Target, the SANTA domain of human Mis18-binding protein 1: VQLQEWMIKSINNNTAICVEGKLIDVTNIYWHSNVIIERIEHNKLRTISGNVYILKGMIDQISMKEAGYPNYLIRKFMFGFPENWKE

Starting antibody Fv: VH: QITLKESGPTLVKPTQTLTLTCTFSGFSLARSRAHASWIRQPPGKALEWLASIYTKDGKVYNPSLKSRLTVTKDTSKNQVVLTMTNMDPVDTATYYCARMIFFTFFYWGQGTLVTVSS VL: DIQMTQSPSSLSTSVGDRVTITCRASQDISIFVAWYQQKPGKAPKLLIYDANTLQSGVASRFSGSGSGTDFTFTISSLQPEDVATYFCQQTYSLPLTFGQGTKLEIK

Computed backbone of the complex, before any changes:
Amino acid sequence: VQLQEWMIKSINNNTAICVEGKLIDVTNIYWHSNVIIERIEHNKLRTISGNVYILKGMIDQISMKEAGYPNYLIRKFMFGFPENWKE
Amino acid sequence: QITLKESGPTLVKPTQTLTLTCTFSGFSLARSRAHASWIRQPPGKALEWLASIYTKDGKVYNPSLKSRLTVTKDTSKNQVVLTMTNMDPVDTATYYCARMIFFTFFYWGQGTLVTVSS
Amino acid sequence: DIQMTQSPSSLSTSVGDRVTITCRASQDISIFVAWYQQKPGKAPKLLIYDANTLQSGVASRFSGSGSGTDFTFTISSLQPEDVATYFCQQTYSLPLTFGQGTKLEIK
Repeated sequence: VQLQEWMIKSINNNTAICVEGKLIDVTNIYWHSNVIIERIEHNKLRTISGNVYILKGMIDQISMKEAGYPNYLIRKFMFGFPENWKE
Repeated sequence: QITLKESGPTLVKPTQTLTLTCTFSGFSLARSRAHASWIRQPPGKALEWLASIYTKDGKVYNPSLKSRLTVTKDTSKNQVVLTMTNMDPVDTATYYCARMIFFTFFYWGQGTLVTVSS
Repeated sequence: DIQMTQSPSSLSTSVGDRVTITCRASQDISIFVAWYQQKPGKAPKLLIYDANTLQSGVASRFSGSGSGTDFTFTISSLQPEDVATYFCQQTYSLPLTFGQGTKLEIK
């Protein structure tokens, strides 16, 4: 699954993360992932159900700010998942 | 502070086309991730999702009703419009609009009962 | 399409009692369920999303749990104003689908 204009969502008291974004190759439809358990690459993630998500482009900073995430977190994930993403 | 209000006819004859308008107040449909949906509820029955429209005009419809439904958005009027063709008495229901975030309906309008009868 | 099956279909209990409503998905939907309260003649109100996250402004006596296919909604101590119909919704995939509802009454 490939997403653009993506953002992260912290769930389960900040113990888990999923992603939401606009599906590539489908006209302006937004989709969200299952819980992320593995960082394959900064822009390539695996969910608990085994699905692979590829993040295209930078994080949606406007949506992240509107959801109340602090700027340091937005910058940390700016280009994808950092190696220490489980913080 | 965010409010949604459905407007349109309350009585429609069989075969006619229903047009409902949802007006948003306290929230702009021009902002990022401003997604909206239409849901209906026949009297005494479960809720049924009809259609959603995404902030960039992507549209998704309930497959069982897709041929009869059209959803549009007018950001200058802060409105979402649902059109449903070929109305039948089984379509009698309360029609709601809602703000959708992550496939979840966070804010609902008060609903408008649409009765389909001759 | 994902079917959501609620049980019980109706429930009558006393003020102060613990209320439990269950919802079963026809396939694994992870944590992606929402719970709504609908009072007679009113629109649904979101109480819980992502299985266990309480919506802002919702009383702490409401809670949710579960993952996969089996989900539970709980009212820890029933209050008179909690008389309503409760619905679950899967938020996992299109088409979005709802449970048939559980009507809660006070004895």

The site centres on target strands carrying Met7, Lys9, Ile11, Glu20 and the run from Ile29 to His32. Loop residues such as Asn28 and Asn34 border it, along with a helix bearing Ser63 and Glu66. Antibody residues are labelled heavy or light and numbered sequentially along each chain; all other residues belong to the target. Every structure and binding outcome here is a computed prediction rather than a measurement. Each round starts from the best design so far, called the parent.

## Round 1: light T91D

Light Thr91, in CDR-L3, hydrogen bonds through its backbone to target His32. The prediction is that T91D may render the antibody a weaker binder than the parent, so threonine stays. The variant cannot be placed reliably on the target. A backbone bond needs no particular side chain, so threonine may matter for the shape of the loop.

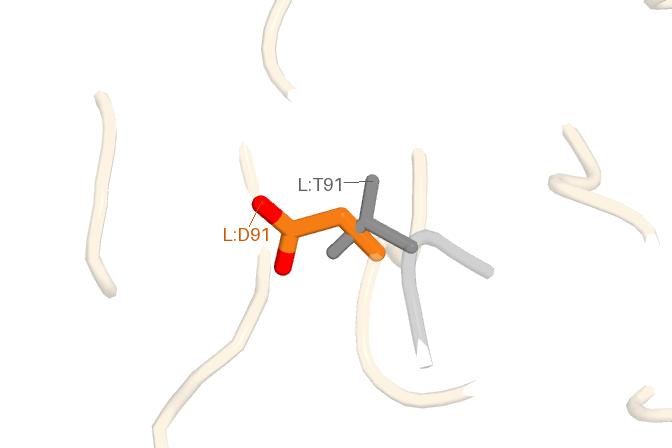
Light T91D, with the old side chain gray and the new one orange; target residues, blue in the close-ups, are too distant to appear here. Here and below, any dashes link polar atoms that lie close in one sampled model; only those that persist from model to model count as bonds in the text.

## Round 2: light Y92L

Next door, light Tyr92 only grazes target His32. The Y92L variant's predicted binding outperforms the parent's, and the substitution is kept. Leucine rests against target Asn34, which suggests that a compact aliphatic group fits this edge better than a long aromatic one.

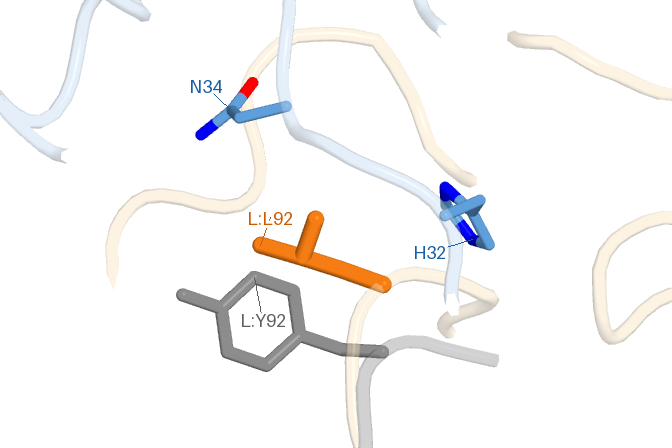
Light Y92L with target His32 and Asn34.

## Round 3: heavy G58I and F102Q, light N52S

Heavy Gly58 skims target residues 27 to 29, and light Asn52 hydrogen bonds to target Asn12. Heavy Phe102, in CDR-H3, lies against target Met7, Lys9, Cys18, Glu20 and His32. If we introduce G58I, F102Q and N52S, we see much looser predicted binding, and the parent stands. No dependable bound arrangement emerges. Losing the well-surrounded ring is a plausible cause, though the three effects cannot be separated.

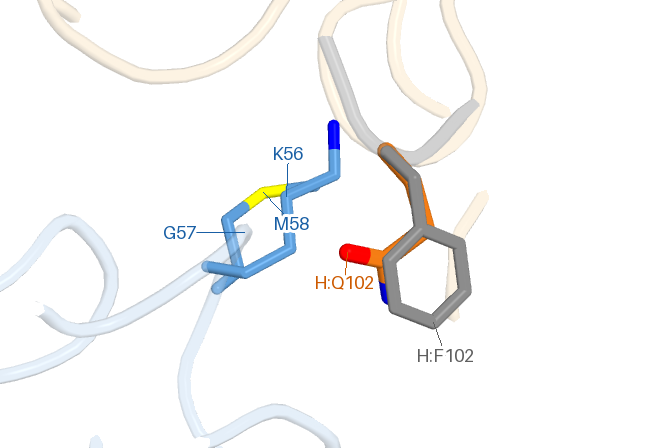
Heavy F102Q, with the parent overlaid on the new pose, near target Lys56, Gly57 and Met58.

## Round 4: heavy R31K, G58Q and F102H

Heavy Gly58 and Phe102 change again, now with heavy Arg31, which forms a salt bridge to target Glu66. Together, R31K, G58Q and F102H may leave the antibody far weaker than the parent in predicted binding, and none is kept. The complex is too uncertain to interpret. Histidine retains a ring, but may be too small and polar to replace phenylalanine.

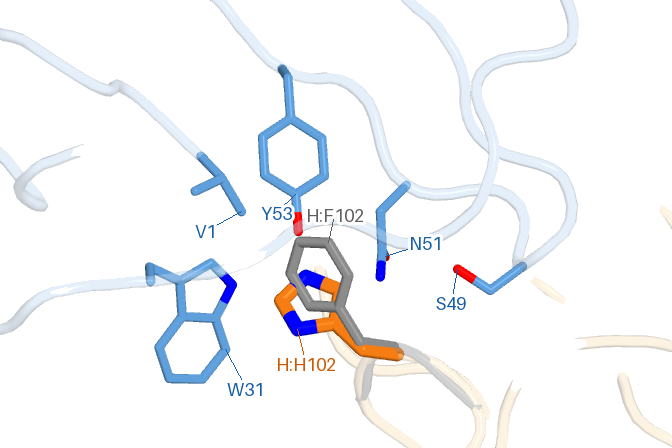
Heavy F102H, with the parent overlaid on the new pose, near target Val1, Trp31, Ser49, Asn51 and Tyr53.

## Round 5: heavy T55Y and F102N

Heavy Thr55 leans on target Tyr30, while heavy Phe102 covers the central strands. The T55Y and F102N variant's modelled binding falls far short of the parent's, so it is dropped. Again its placement is unreliable. All three large losses share a polar replacement of heavy Phe102, which points to a need for hydrophobic bulk there.

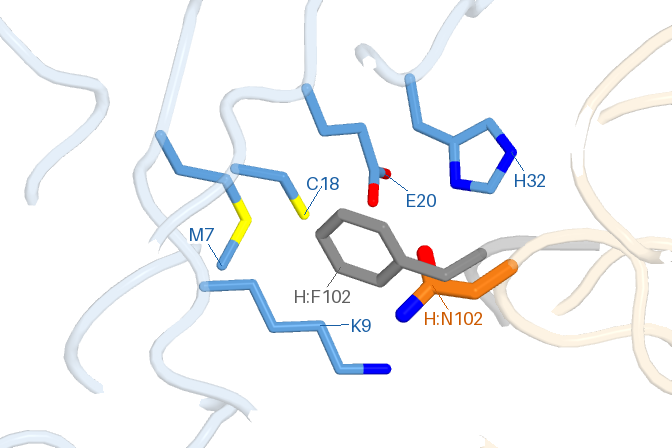
Heavy F102N with target Met7, Lys9, Cys18, Glu20 and His32.

## Round 6: heavy Y54F and K56N

In CDR-H2, heavy Tyr54 contacts target Ile29 and Tyr30 and hydrogen bonds to the latter's backbone. Heavy Lys56 holds target Asn28 and pairs with Glu5, but sits near the positive Lys22. With Y54F and K56N we see tighter predicted binding, and both pass into the parent.

Phenylalanine preserves the packing without the hydrogen bond. Asparagine keeps the Asn28 contacts, shedding both the salt bridge and the like-charge encounter. Relief of repulsion may outweigh the lost bonds, though either substitution could supply the gain.

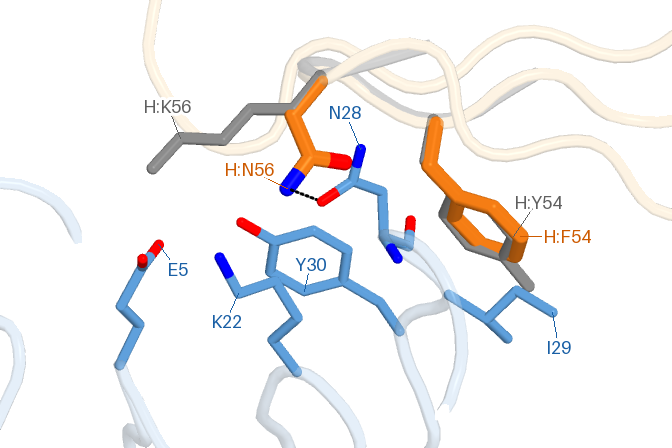
Heavy K56N and Y54F with target Glu5, Lys22, Asn28, Ile29 and Tyr30.

## Round 7: heavy G58S and F103Q

Heavy Gly58 brushes target Thr27 and Asn28, and heavy Phe103 presses against target Trp31 and His32. G58S with F103Q may weaken binding, by the prediction, so the parent is retained.

Serine bonds to the backbone of target Thr27 and Asn28, while glutamine keeps the ring's neighbours and bonds to His32. However, heavy Arg31 and Ser32 lose their links to target Glu66. The new polar bonds apparently do not repay the loss of those links and of the aromatic surface.

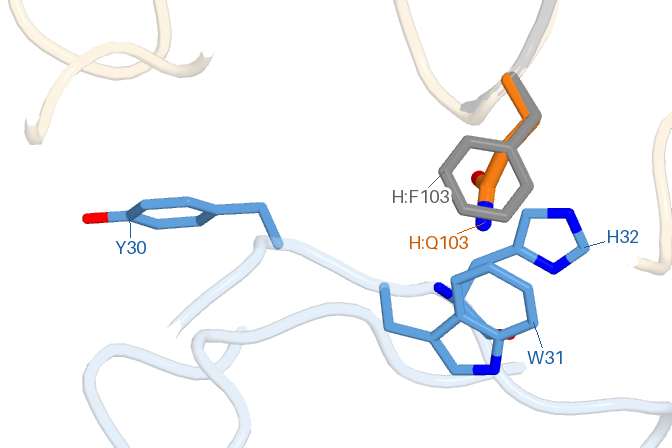
Heavy F103Q with target Tyr30, Trp31 and His32.

## Round 8: heavy N56T

Heavy Asn56 lies against target Asn28 and bonds to it through its own backbone. The N56T variant's computed binding roughly parallels the parent's, and asparagine stays. Threonine bonds to the Asn28 backbone and reaches Tyr30, while heavy Ser32 loses its bond to target Glu66 and heavy Thr55 its packing with Tyr30. These exchanges seem to cancel.

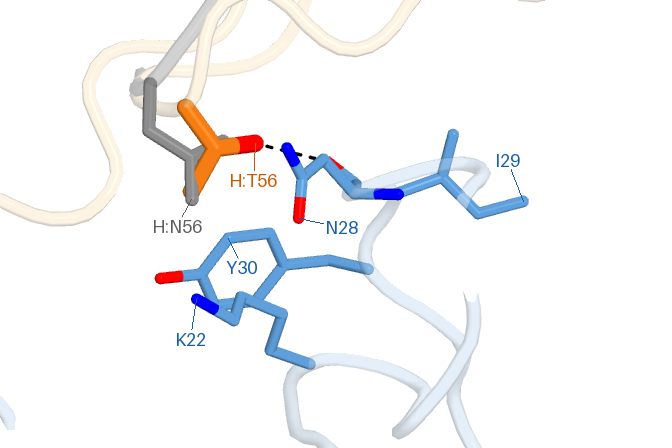
Heavy N56T with target Lys22, Asn28, Ile29 and Tyr30.

## Round 9: light T91N

Light Thr91 still offers its backbone to target His32. If we introduce T91N, we see looser modelled binding, and it is set aside. The His32 bond survives, although heavy Asn56 loses its backbone bond to target Asn28. Local contacts do not explain the result. Since aspartate and asparagine both do worse, threonine's branched shape may support the loop.

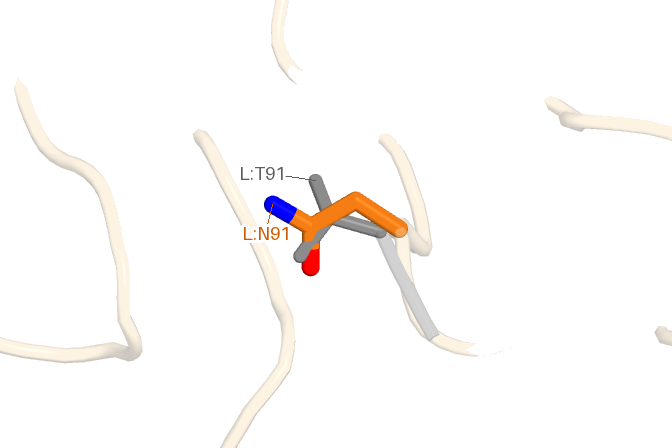
Light T91N, with no target residue near enough to show.

## Round 10: heavy S32P, light N52T and S93T

Heavy Ser32 hydrogen bonds to target Ser63 and Glu66, light Asn52 bonds to target Asn12, and light Ser93 scarcely reaches target Trp31. S32P, N52T and S93T are predicted to render the antibody a stronger binder, and all three carry forward.

Proline gives up serine's bonds, light Thr52 maintains the Asn12 bond, and light Thr93 settles against Trp31. Light Ile31 also gains contact with target Val35. Added packing and a stiffer CDR-H1 could each contribute.

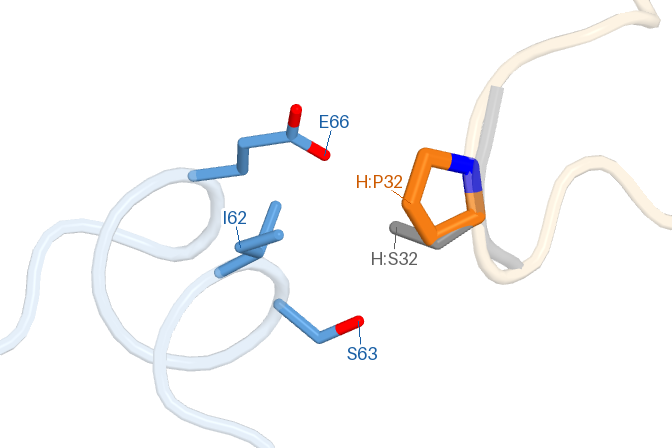
Heavy S32P with target Ile62, Ser63 and Glu66.

## Round 11: light D50A

Light Asp50, in CDR-L2, forms a salt bridge with target Lys9 and touches Ile11. The D50A variant underperforms the parent in predicted binding and is discarded. Alanine only skims Ile11 and Asn12, and packing at target Met7 and Trp31 also diminishes. The likeliest cost is removing the charged partner of Lys9.

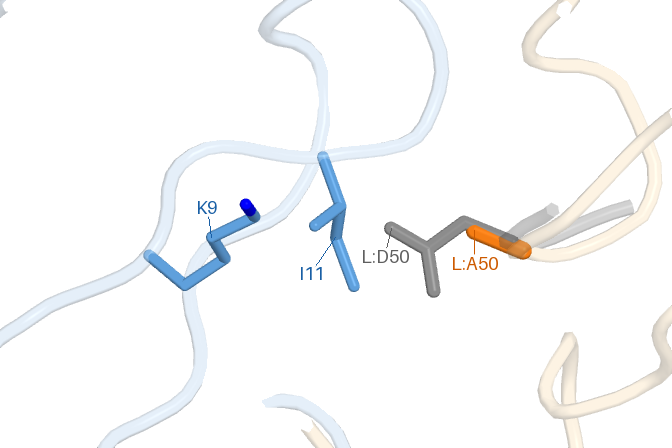
Light D50A with target Lys9 and Ile11.

## Round 12: heavy F54Y and N56K, light T52N

Heavy Phe54 covers target Ile29 and Tyr30, heavy Asn56 bonds to target Asn28 and Tyr30, and light Thr52 bonds to target Asn12. Restoring the starting residues through F54Y, N56K and T52N gives looser computed binding, so the parent stands.

The tyrosine's hydrogen bond and the Glu5 salt bridge return, but lysine again approaches target Lys22, and some light chain packing is lost. This agrees with round 6 without isolating a cause.

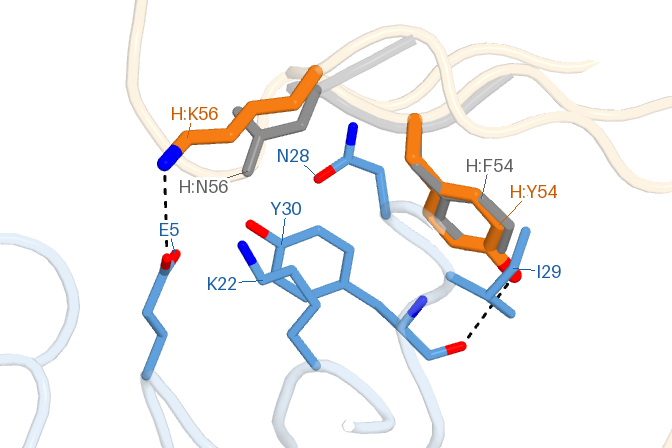
Heavy N56K and F54Y with target Glu5, Lys22, Asn28, Ile29 and Tyr30.

## Round 13: heavy T55S, light I31V

Heavy Thr55 meets target Tyr30, and light Ile31 spans target Ile11 and Val35. T55S and I31V, each removing one carbon, may leave predicted binding about level with the parent's, and neither is adopted. Serine largely withdraws from Tyr30, and valine keeps only Ile11. New contacts, including a backbone bond from light Asp50 to target Asn12, may compensate.

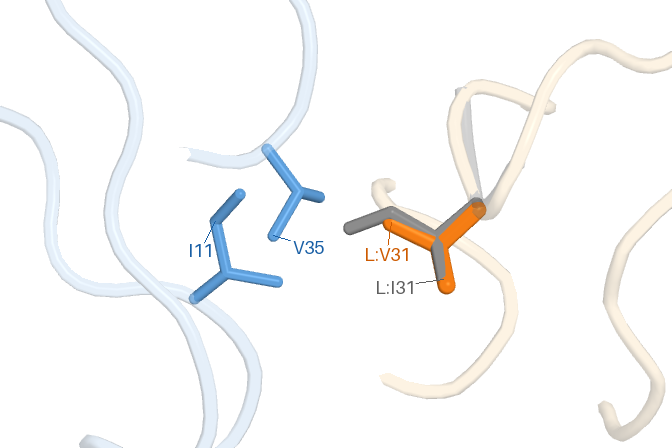
Light I31V with target Ile11 and Val35.

## Round 14: heavy T55Y

Heavy Thr55, beside target Tyr30, now changes alone. The T55Y variant's modelled binding slightly trails the parent's, so threonine remains. Despite its size, tyrosine makes little contact with Tyr30, perhaps because it fits poorly. This mild cost, albeit on a later parent, suggests that F102N caused most of the loss in round 5.

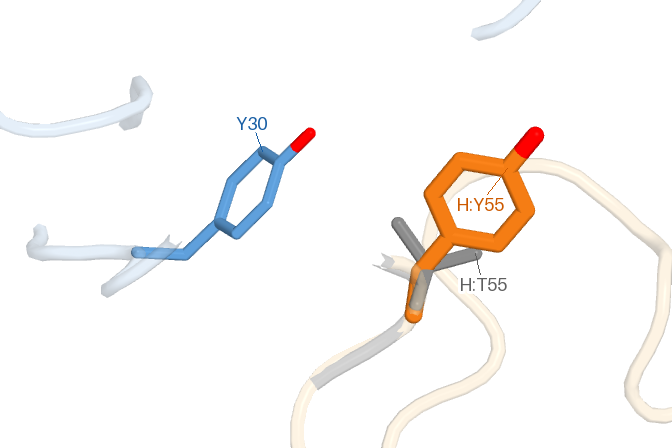
Heavy T55Y with target Tyr30.

## Round 15: heavy N56K, light T53N

Heavy Asn56 bonds to target Asn28 and Tyr30, while light Thr53 lies at the fringe of target Asn12. If we introduce N56K and T53N, we see looser predicted binding, and keep neither.

Lysine regains Glu5 but loses the Tyr30 bond and nears target Lys22. Light Asn53 only grazes target Ile11, and light chain packing at Val35 and Trp31 thins. Repulsion is again a reasonable inference, although lysine is never tested alone.

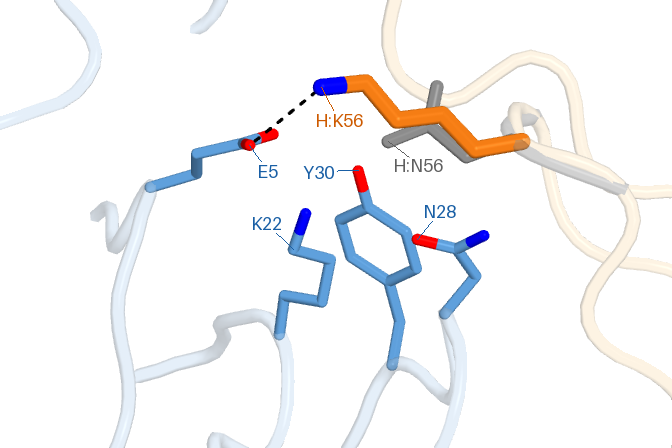
Heavy N56K with target Glu5, Lys22, Asn28 and Tyr30.

## The resulting design

The best design comes from round 10: VH: QITLKESGPTLVKPTQTLTLTCTFSGFSLARPRAHASWIRQPPGKALEWLASIFTNDGKVYNPSLKSRLTVTKDTSKNQVVLTMTNMDPVDTATYYCARMIFFTFFYWGQGTLVTVSS VL: DIQMTQSPSSLSTSVGDRVTITCRASQDISIFVAWYQQKPGKAPKLLIYDATTLQSGVASRFSGSGSGTDFTFTISSLQPEDVATYFCQQTLTLPLTFGQGTKLEIK

It carries heavy S32P, Y54F and K56N with light N52T, Y92L and S93T. Its predicted binding is far better than the starting design's, and the interface is modelled with moderate confidence.

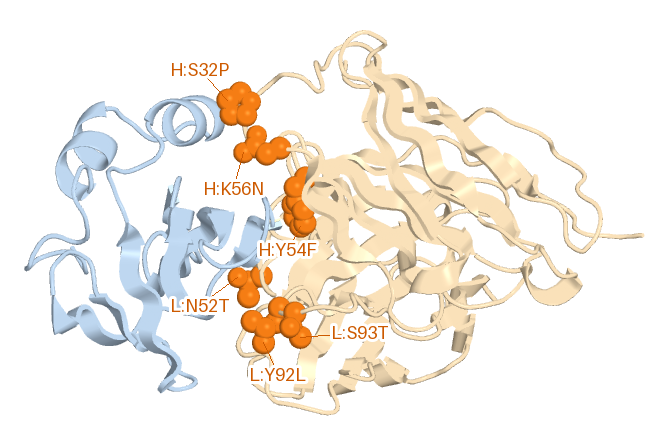
The whole final complex, with the target pale blue, the antibody pale orange and side chains that differ from the start as orange spheres.

## What this target wants

The predictions favor an aromatic centre, with heavy Phe102 over target Met7, Lys9, Glu20 and His32, and heavy Phe103 against Trp31 and His32. They also favor an acidic light Asp50 opposite target Lys9, and threonine at light 91. Heavy Arg31 pairs with target Glu66, and heavy Arg33 with Glu20 and Asp60, although the first is never changed alone and the second is untested.

Around this centre, the favored side chains are mostly compact and neutral: leucine at light 92, asparagine or threonine at heavy 56, and a small residue at heavy 55. Heavy Pro32 and Phe54 and light Thr52 and Thr93 have support only in combination.

The predictions argue against polar replacements for the CDR-H3 rings at heavy 102 and 103, removing the charge at light 50, and placing lysine near target Lys22. An added hydrogen bond or salt bridge should be weighed against the packing it displaces and the charges around it.